The target is a salivary secreted protein from hard ticks (Ixodidae).

Target sequence: MQFYVIFAAVVAYASAATVMDSNVFVDTVLTQKMPSLIKSTGLFNRDLKVNATEGAIRHLDTAPHRKGSCQPPVLVGGKTTVACELDLSGVNTTFLAKTKGDNLAGTIKSIWVHVNATKVLTDFEAAALPGKDASVQTFRIKELELKTKYDKSLSLGDDRKKDFRKEFEKKVQTSLYEVIYNEYKQVLERAVADTYFPRA

Starting nanobody, numbered sequentially along the chain: QVQLVESGGGLVQAGGTLKLSCAASGSSDSFVIQAWYRQAPGKQRELVASITDLGFIDYADSVKGRFTISKDNAENTLYLRMNSLKPEDTAVYYCKAFSATRKEFSVYWGQGTQVTVSS

The two are predicted to dock like this:
Amino acid sequence: MQFYVIFAAVVAYASAATVMDSNVFVDTVLTQKMPSLIKSTGLFNRDLKVNATEGAIRHLDTAPHRKGSCQPPVLVGGKTTVACELDLSGVNTTFLAKTKGDNLAGTIKSIWVHVNATKVLTDFEAAALPGKDASVQTFRIKELELKTKYDKSLSLGDDRKKDFRKEFEKKVQTSLYEVIYNEYKQVLERAVADTYFPRA
Amino acid sequence: QVQLVESGGGLVQAGGTLKLSCAASGSSDSFVIQAWYRQAPGKQRELVASITDLGFIDYADSVKGRFTISKDNAENTLYLRMNSLKPEDTAVYYCKAFSATRKEFSVYWGQGTQVTVSS
Repeated sequence: MQFYVIFAAVVAYASAATVMDSNVFVDTVLTQKMPSLIKSTGLFNRDLKVNATEGAIRHLDTAPHRKGSCQPPVLVGGKTTVACELDLSGVNTTFLAKTKGDNLAGTIKSIWVHVNATKVLTDFEAAALPGKDASVQTFRIKELELKTKYDKSLSLGDDRKKDFRKEFEKKVQTSLYEVIYNEYKQVLERAVADTYFPRA
Repeated sequence: QVQLVESGGGLVQAGGTLKLSCAASGSSDSFVIQAWYRQAPGKQRELVASITDLGFIDYADSVKGRFTISKDNAENTLYLRMNSLKPEDTAVYYCKAFSATRKEFSVYWGQGTQVTVSS
């Protein structure tokens, strides 16, 4: 009688592995592992140069978070797989830009330009064979939107402000895309491999 | 395994037009960024144009308005249409693709194709 009760409780415990197990894995990766790894790899304040303009990427350690709930752990091709959407909104880039004013004397002014990632949605999957470290199976940007602000009024007309914003934002989009897919993903792989992975 | 093969380079007079192609062998579905770079003698390799899988396009200032990057996913081919060519566009042009497969970020380069613009 006692033996059957203990055995049933253990089985029920094991069968309760669910969405929460996936969520805990992803949250551990993003909030416990990634911040220190990003600091140790230089991504905490990552220098960036766009059209000879010096700047930096920040918040790669703190902005990323799970969007909603993950799928529960499932077996796919013999590997336990965790699948989620991640939201990297809040990643910031800041530049000290030099621009010519409207006057023909060629006056050059320095302004601070902030390009914030207001929407960055990714598909994320991690998977592991039994007894092995997890690895990233999918990491794909689905949506990327930026918003540009500057902390001082430009001496340019409104049309030239729009042109400046559009051209600069395009360059920032490309650079951010490369940093996310190359450098951030590499750190993410390390964090995923170093985090306890749930069983399906 | 992915191979990139450029074509369409050659000698052209200033003001002329060329269209470069970069054919990818193997699957290109994992490409997240495709780009053209160029290297003039004695200079560092520089970005000319790039396109992402979401359609974001960027150009170097020196080619903006004259060059057009495009891709044909059905043909697994990246293009660079170069109009109003100048002698300073003379360089070896390289195709580059970034692949985001499941466990590694892979970079592929083509062999390069020579573009020479005579004055």

All structures and binding outcomes described here are computed predictions, not experimental measurements.

## Variant 1: Val32, Leu54 and Arg102

Mutating the binder's Val32 to Leu in CDR1, Leu54 to Ile in CDR2 and Arg102 to Leu in CDR3 gives a variant that comes out behind the starting design in the prediction. The mutations enlarge one hydrophobic side chain, reshape another and remove a positive charge. Neither design can be placed reliably on the target, so contacts cannot explain the difference. The starting design remains the current lead.

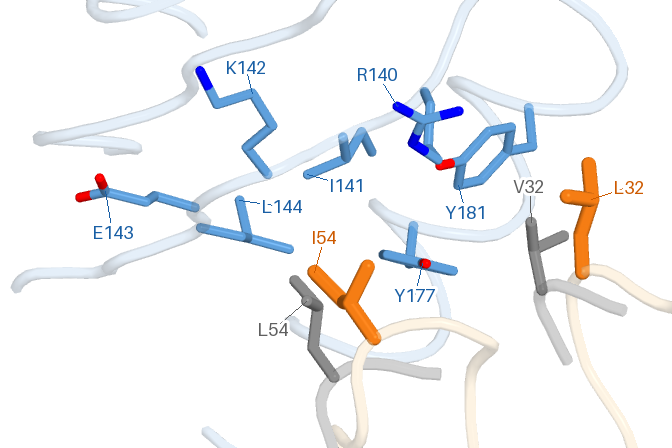
Leu54 to Ile and Val32 to Leu near target Arg140 to Leu144, Tyr177 and Tyr181, with old side chains gray, new ones orange and target residues blue. These views use one predicted model apiece and draw its polar contacts as dashes; the discussion ignores those that don't recur across predictions.

## Variant 2: Asp29, Phe56 and Lys103

With Asp29 to Ser in CDR1, Phe56 to Met in CDR2 and Lys103 to Asp in CDR3, the binder falls behind the current lead in the prediction. A negative charge is removed, a ring becomes a flexible chain, and a positive charge is reversed. The binding position stays uncertain, leaving no basis for blaming any one mutation.

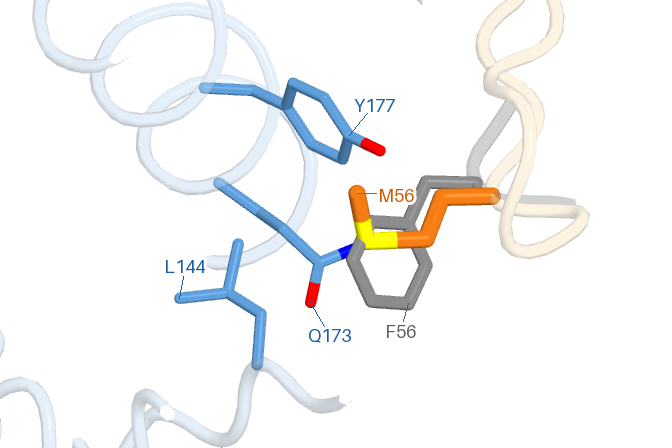
Phe56 to Met, with target Leu144, Gln173 and Tyr177.

## Variant 3: Leu54 and Asp58

Two CDR2 mutations, Leu54 to Phe and Asp58 to Glu, together come out behind in the prediction. Both add size while preserving hydrophobic or acidic character, but there are no dependable contacts to interpret.

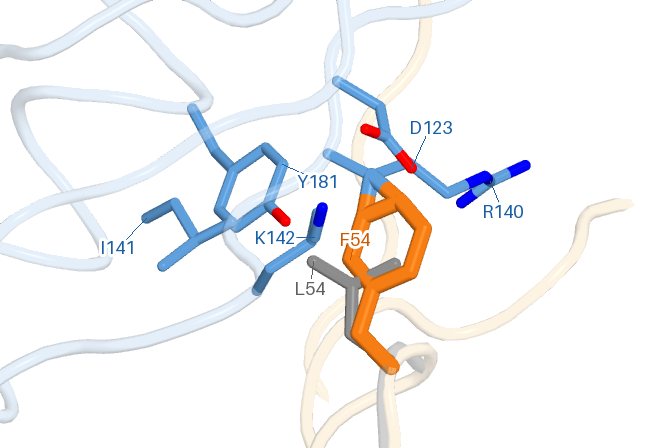
Leu54 to Phe, with the old binder laid onto the new pose, near target Arg140, Ile141, Lys142 and Tyr181.

## Variant 4: Asp53

On its own, Asp53 to Ser in CDR2 puts the binder behind in the prediction. Replacing the carboxylate with a hydroxyl removes the option of a salt bridge, though without a settled pose its importance is unclear. The current lead is still the starting design.

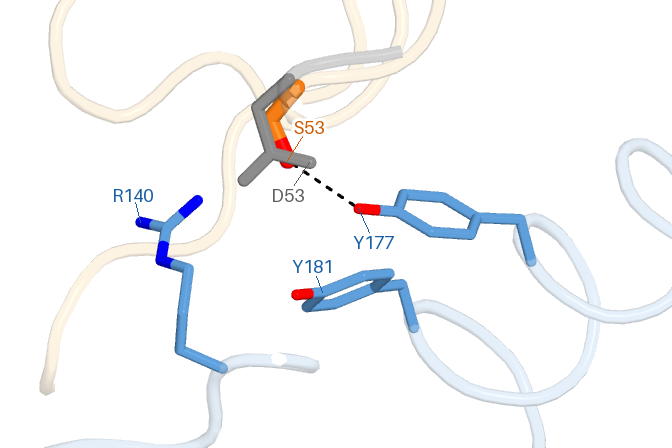
Asp53 to Ser, with target Arg140, Tyr177 and Tyr181.

## Variant 5: Ser30 and Thr101

Ser30 to Asp in CDR1, combined with Thr101 to Ile in CDR3, comes out ahead in the prediction. The binder now takes up a credible position on the target. Ile101 packs against Arg140 on a target strand, while Asp30 only grazes the same residue.

Arginine offers both a hydrocarbon stem and a charged tip, so a hydrophobic neighbor and a nearby acid may each suit it. Their contributions cannot be separated here. Both mutations are carried forward in the new current lead.

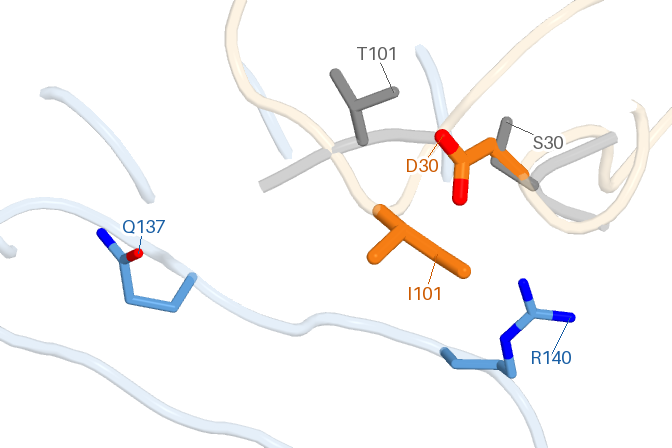
Thr101 to Ile and Ser30 to Asp, with target Gln137 and Arg140.

## Variant 6: Val32

Changing Val32 to Trp in CDR1 leaves the binder far behind the current lead in the prediction. Valine rests against Tyr181 on a target helix, whereas with tryptophan no reliable pose is found. The likely explanation is that a space fitted to a small branched side chain cannot accept a double ring. Val32 stays.

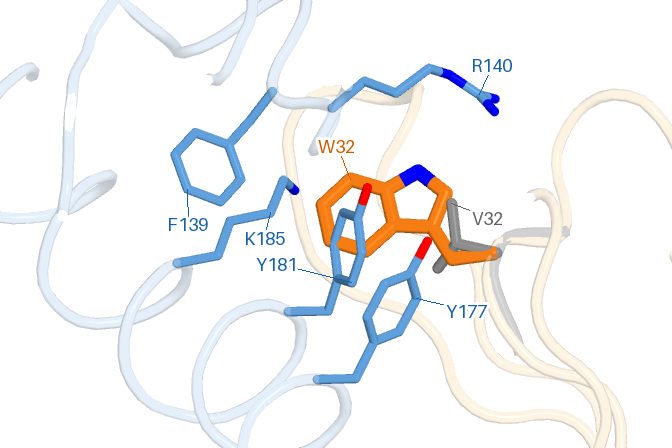
Val32 to Trp, with the variant laid onto the earlier design's pose, near target Phe139, Arg140, Tyr177 and Tyr181.

## Variant 7: Asp30, Val32 and Thr52

The combination of Asp30 to Gly and Val32 to Trp in CDR1 with Thr52 to Tyr in CDR2 also comes out far behind in the prediction. In the current lead, Asp30 brushes target Arg140, Val32 packs against target Tyr181, and Thr52 against target Tyr177. The variant has no well-defined placement. Since Trp32 alone has the same effect, this result says little about the other two mutations.

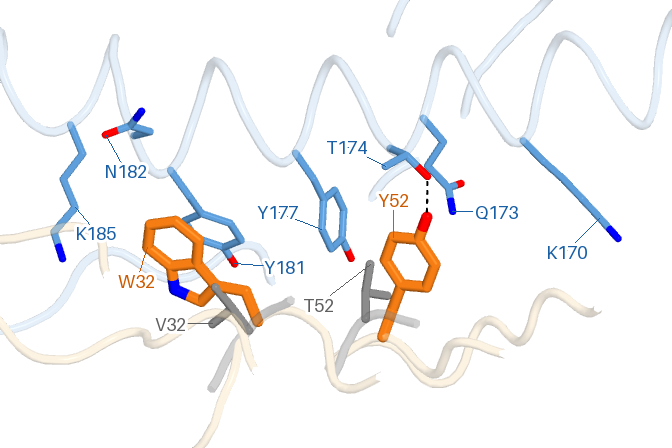
Thr52 to Tyr and Val32 to Trp, with target Gln173, Thr174, Tyr177 and Tyr181.

## Variant 8: Val32 and Thr52

When Val32 to Trp and Thr52 to Tyr are made with Asp30 left in place, the prediction again puts the variant far behind. The pose that holds these positions against target Tyr181 and Tyr177 gives way to an uncertain one. Keeping the acid does not rescue the binder, and Trp32 remains the common suspect. The current lead is unchanged.

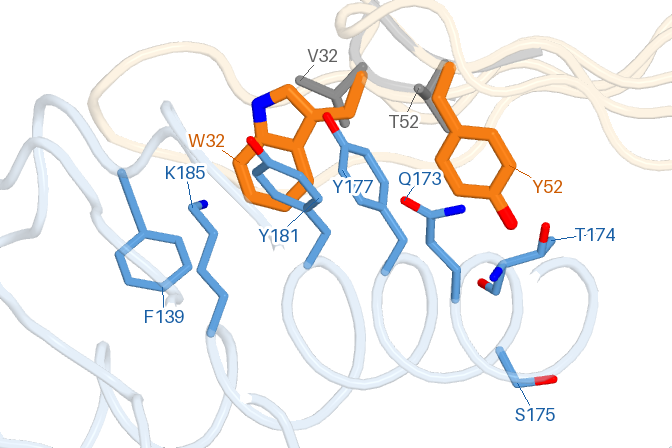
Val32 to Trp and Thr52 to Tyr, with the variant laid onto the earlier design's pose, near target Gln173, Thr174, Tyr177 and Tyr181.

## Variant 9: Lys103

A single CDR3 mutation, Lys103 to Ser, moves the binder ahead in the prediction. The lysine makes only glancing contact with target Ser135, Lys185 and Glu189. With serine, the position forms a backbone hydrogen bond to target Lys185.

Removing a long, positive side chain beside another lysine plausibly lets the loop settle closer. The gain comes even though binder Asp53 loses a salt bridge with target Arg140. Ser103 joins the current lead.

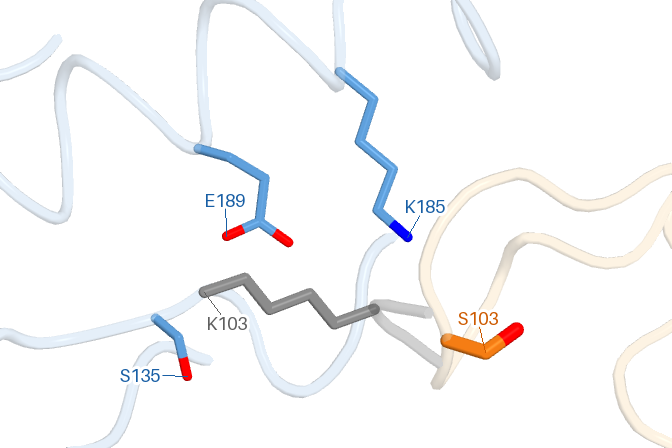
Lys103 to Ser, with target Ser135, Lys185 and Glu189.

## Variant 10: Thr52, Ile101 and Phe105

Thr52 to Tyr in CDR2, together with Ile101 to Pro and Phe105 to Trp in CDR3, comes out ahead in the prediction. Where threonine packs only against target Tyr177, Tyr52 also reaches Gln173 and hydrogen bonds to Thr174, as suits a ring with a polar tip.

Pro101 keeps isoleucine's main-chain hydrogen bond with target Phe139 and its packing against Arg140. It adds contact with target Tyr181 and a backbone hydrogen bond to Lys185, perhaps because its ring holds the loop in a suitable shape. The broader Trp105 retains phenylalanine's contacts with target Tyr181 and Asn182 and extends to Glu178.

Elsewhere, binder Asp29 gains a backbone hydrogen bond to target Arg140, Asp53 recovers its salt bridge there, and Val32 picks up target Tyr177. Binder Ile33 loses contact with target Glu178, while Asp58 and the framework's Lys64 lose salt bridges to target Lys171 and Glu167, respectively.

No single mutation can take the credit, but Tyr52 is evidently compatible with the interface when Val32 is present. All three enter the current lead.

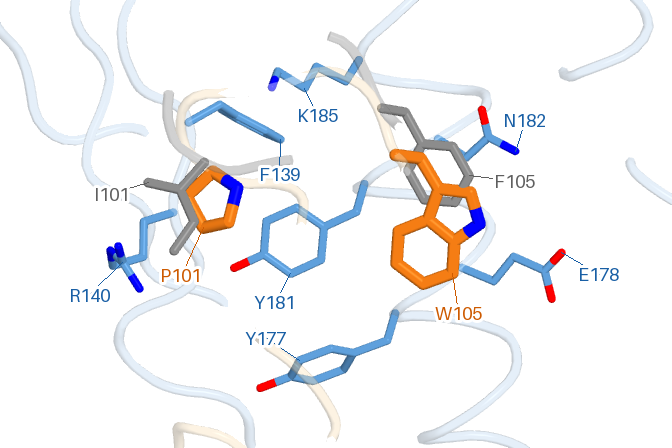
Ile101 to Pro and Phe105 to Trp, with target Phe139, Arg140, Glu178, Tyr181, Asn182 and Lys185.

## Variant 11: Asp29 and Phe56

Introducing Asp29 to Leu in CDR1 and Phe56 to Leu in CDR2 drops the binder far behind the current lead in the prediction. Position 29 loses its backbone hydrogen bond to target Arg140 and makes no lasting contact. Phenylalanine spans target Leu144 on a strand and Gln173 on a helix, but Leu56 reaches only Gln173.

Binder Pro101 also loses its contacts with target Tyr181 and Lys185, suggesting a wider shift that a new salt bridge from binder Asp30 to target Arg140 does not offset. Either mutation could contribute, and neither is kept.

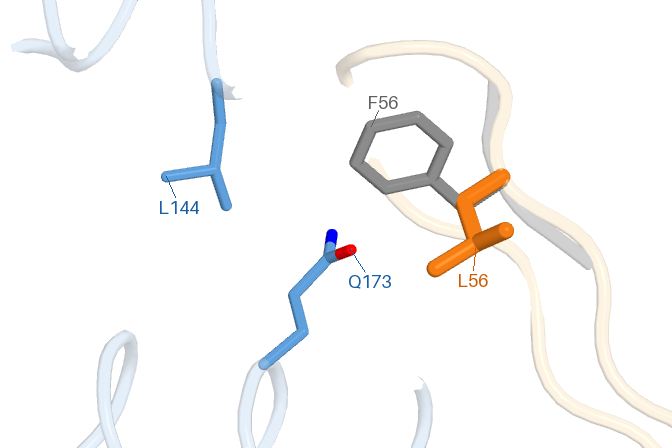
Phe56 to Leu, with target Leu144 and Gln173.

## Variant 12: Phe56

Phe56 to Val, made alone, comes out behind in the prediction. The short side chain loses target Leu144 and merely skims Lys170 and Gln173. Binder Pro101 again lets go of target Tyr181 and Lys185. Binder Tyr52 gains packing against target Thr174, and Lys64 is no longer close to the like-charged target Lys170, but these changes do not compensate.

Together with the leucine result, this suggests that position 56 needs enough reach to bridge strand and helix. Phe56 stays.

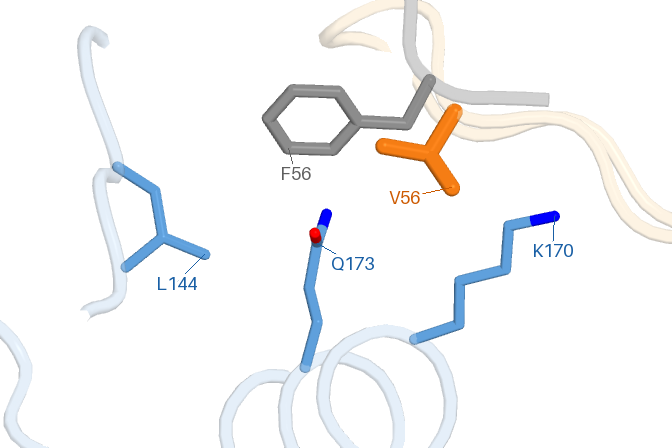
Phe56 to Val, with target Leu144, Lys170 and Gln173.

## Variant 13: Leu54, Ala100 and Glu104

With Leu54 to Met in CDR2, plus Ala100 to Val and Glu104 to Ser in CDR3, the variant lands far behind in the prediction. In the current lead, Leu54 lies against target Ile141, Lys142, Glu143 and Tyr177. Ala100 packs against target Tyr181 and has a backbone hydrogen bond to Lys185, which Glu104 touches only lightly.

The variant cannot be positioned with confidence. Methionine may fit less snugly, valine may crowd the helix, or the lost negative charge may matter. These possibilities remain unresolved, and all three mutations are dropped.

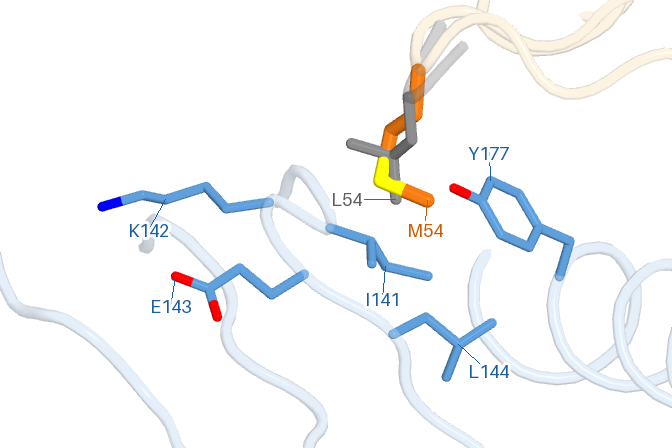
Leu54 to Met, with target Ile141, Lys142, Glu143, Leu144 and Tyr177.

## Variant 14: Ile33 and Arg102

Pairing Ile33 to Leu in CDR1 with Arg102 to Ile in CDR3 comes out far behind in the prediction. Ile33 packs against target Tyr177, while Arg102 hydrogen bonds to target Thr138 despite lying near the positive Arg140. After mutation, no dependable pose remains.

Isoleucine removes the possible repulsion but offers no polar side chain, and leucine alters the shape presented to the tyrosine. Either could be costly. The current lead stands.

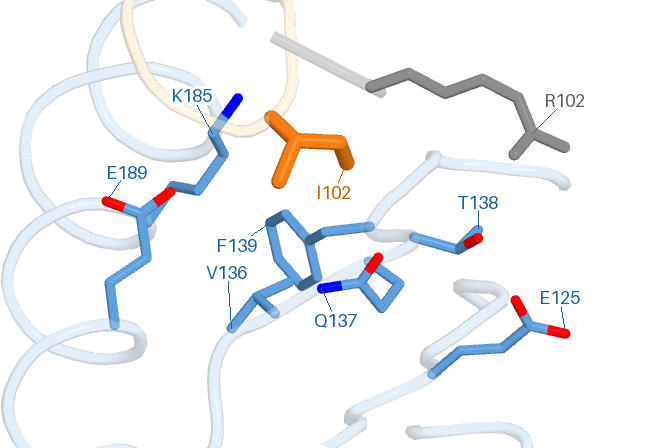
Arg102 to Ile, with target Glu125, Gln137, Thr138 and Phe139.

## Variant 15: Tyr52 and Ser103

The prediction places Tyr52 to Val in CDR2, combined with Ser103 to Asn in CDR3, behind the current lead. Val52 still packs against target Tyr177 but loses tyrosine's contact with Gln173 and hydrogen bond to Thr174. Asn103 preserves the backbone hydrogen bond to target Lys185.

Binder Asp58 loses its packing and salt bridge with target Lys170, and Lys64 also leaves that lysine's vicinity. New contacts from binder Asp30, Ile33 and Asp53 to target Arg140, Glu178 and Tyr177, respectively, do not make up the difference. The contacts point toward position 52 as the cause, although the mutations are not tested separately. Neither is kept.

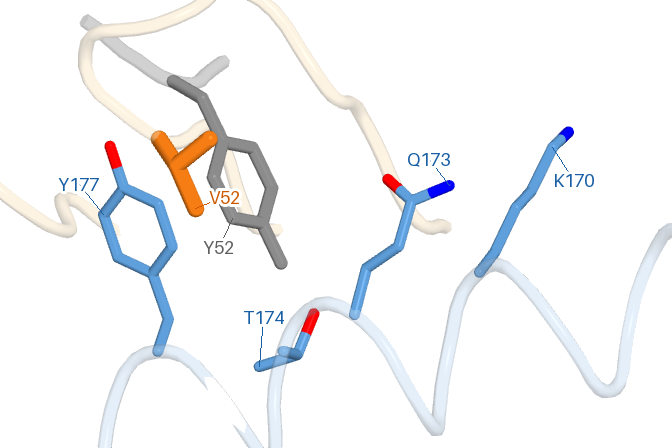
Tyr52 to Val, with target Lys170, Gln173, Thr174 and Tyr177.

## The final design

Variant 10 is the best design overall. It comes out far ahead of the starting nanobody in the prediction and has a confidently modelled interface. It differs from the start by Ser30 to Asp, Thr52 to Tyr, Thr101 to Pro, Lys103 to Ser and Phe105 to Trp.

Final sequence: QVQLVESGGGLVQAGGTLKLSCAASGSSDDFVIQAWYRQAPGKQRELVASIYDLGFIDYADSVKGRFTISKDNAENTLYLRMNSLKPEDTAVYYCKAFSAPRSEWSVYWGQGTQVTVSS

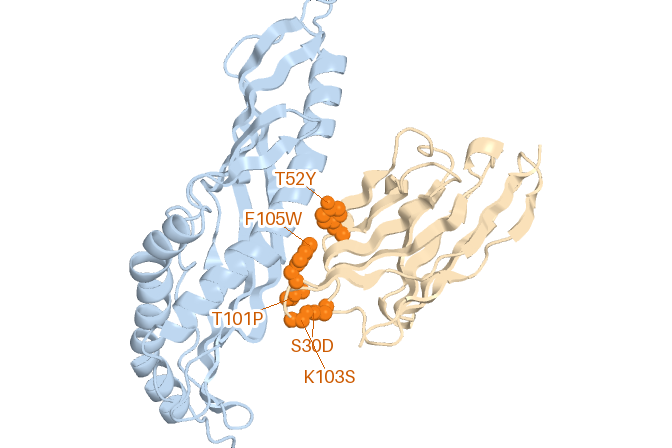
The whole final complex, with the target pale blue, the binder pale orange and side chains that differ from the start as orange spheres.

## What the target wants from a binder

The predictions favor a binder that covers both the target's strand from Thr138 to Leu144 and its helical face from Lys170 to Lys185. Target Tyr177 and Tyr181 are central, and are met by compact hydrophobic side chains at binder Val32, Ile33, Leu54, Ala100 and Pro101. Aromatic rings suit binder positions 52, 56 and 105, with Phe56 bridging strand and helix.

Polar contacts complete the modelled interface. Binder Asp53 and Asp58 pair with target Arg140 and Lys170, and Arg102 hydrogen bonds to target Thr138. Backbone hydrogen bonds link binder Asp29 to target Arg140 and CDR3 to target Phe139 and Lys185, beside which a small, neutral Ser103 is preferred to lysine.

The predictions most directly disfavor tryptophan at binder position 32, valine at 56 and, before any pose is established, serine at 53. They also favor leaving Asp29, Ile33, Tyr52, Leu54, Ala100, Arg102 and Glu104 in place, although that evidence comes only from combined mutations.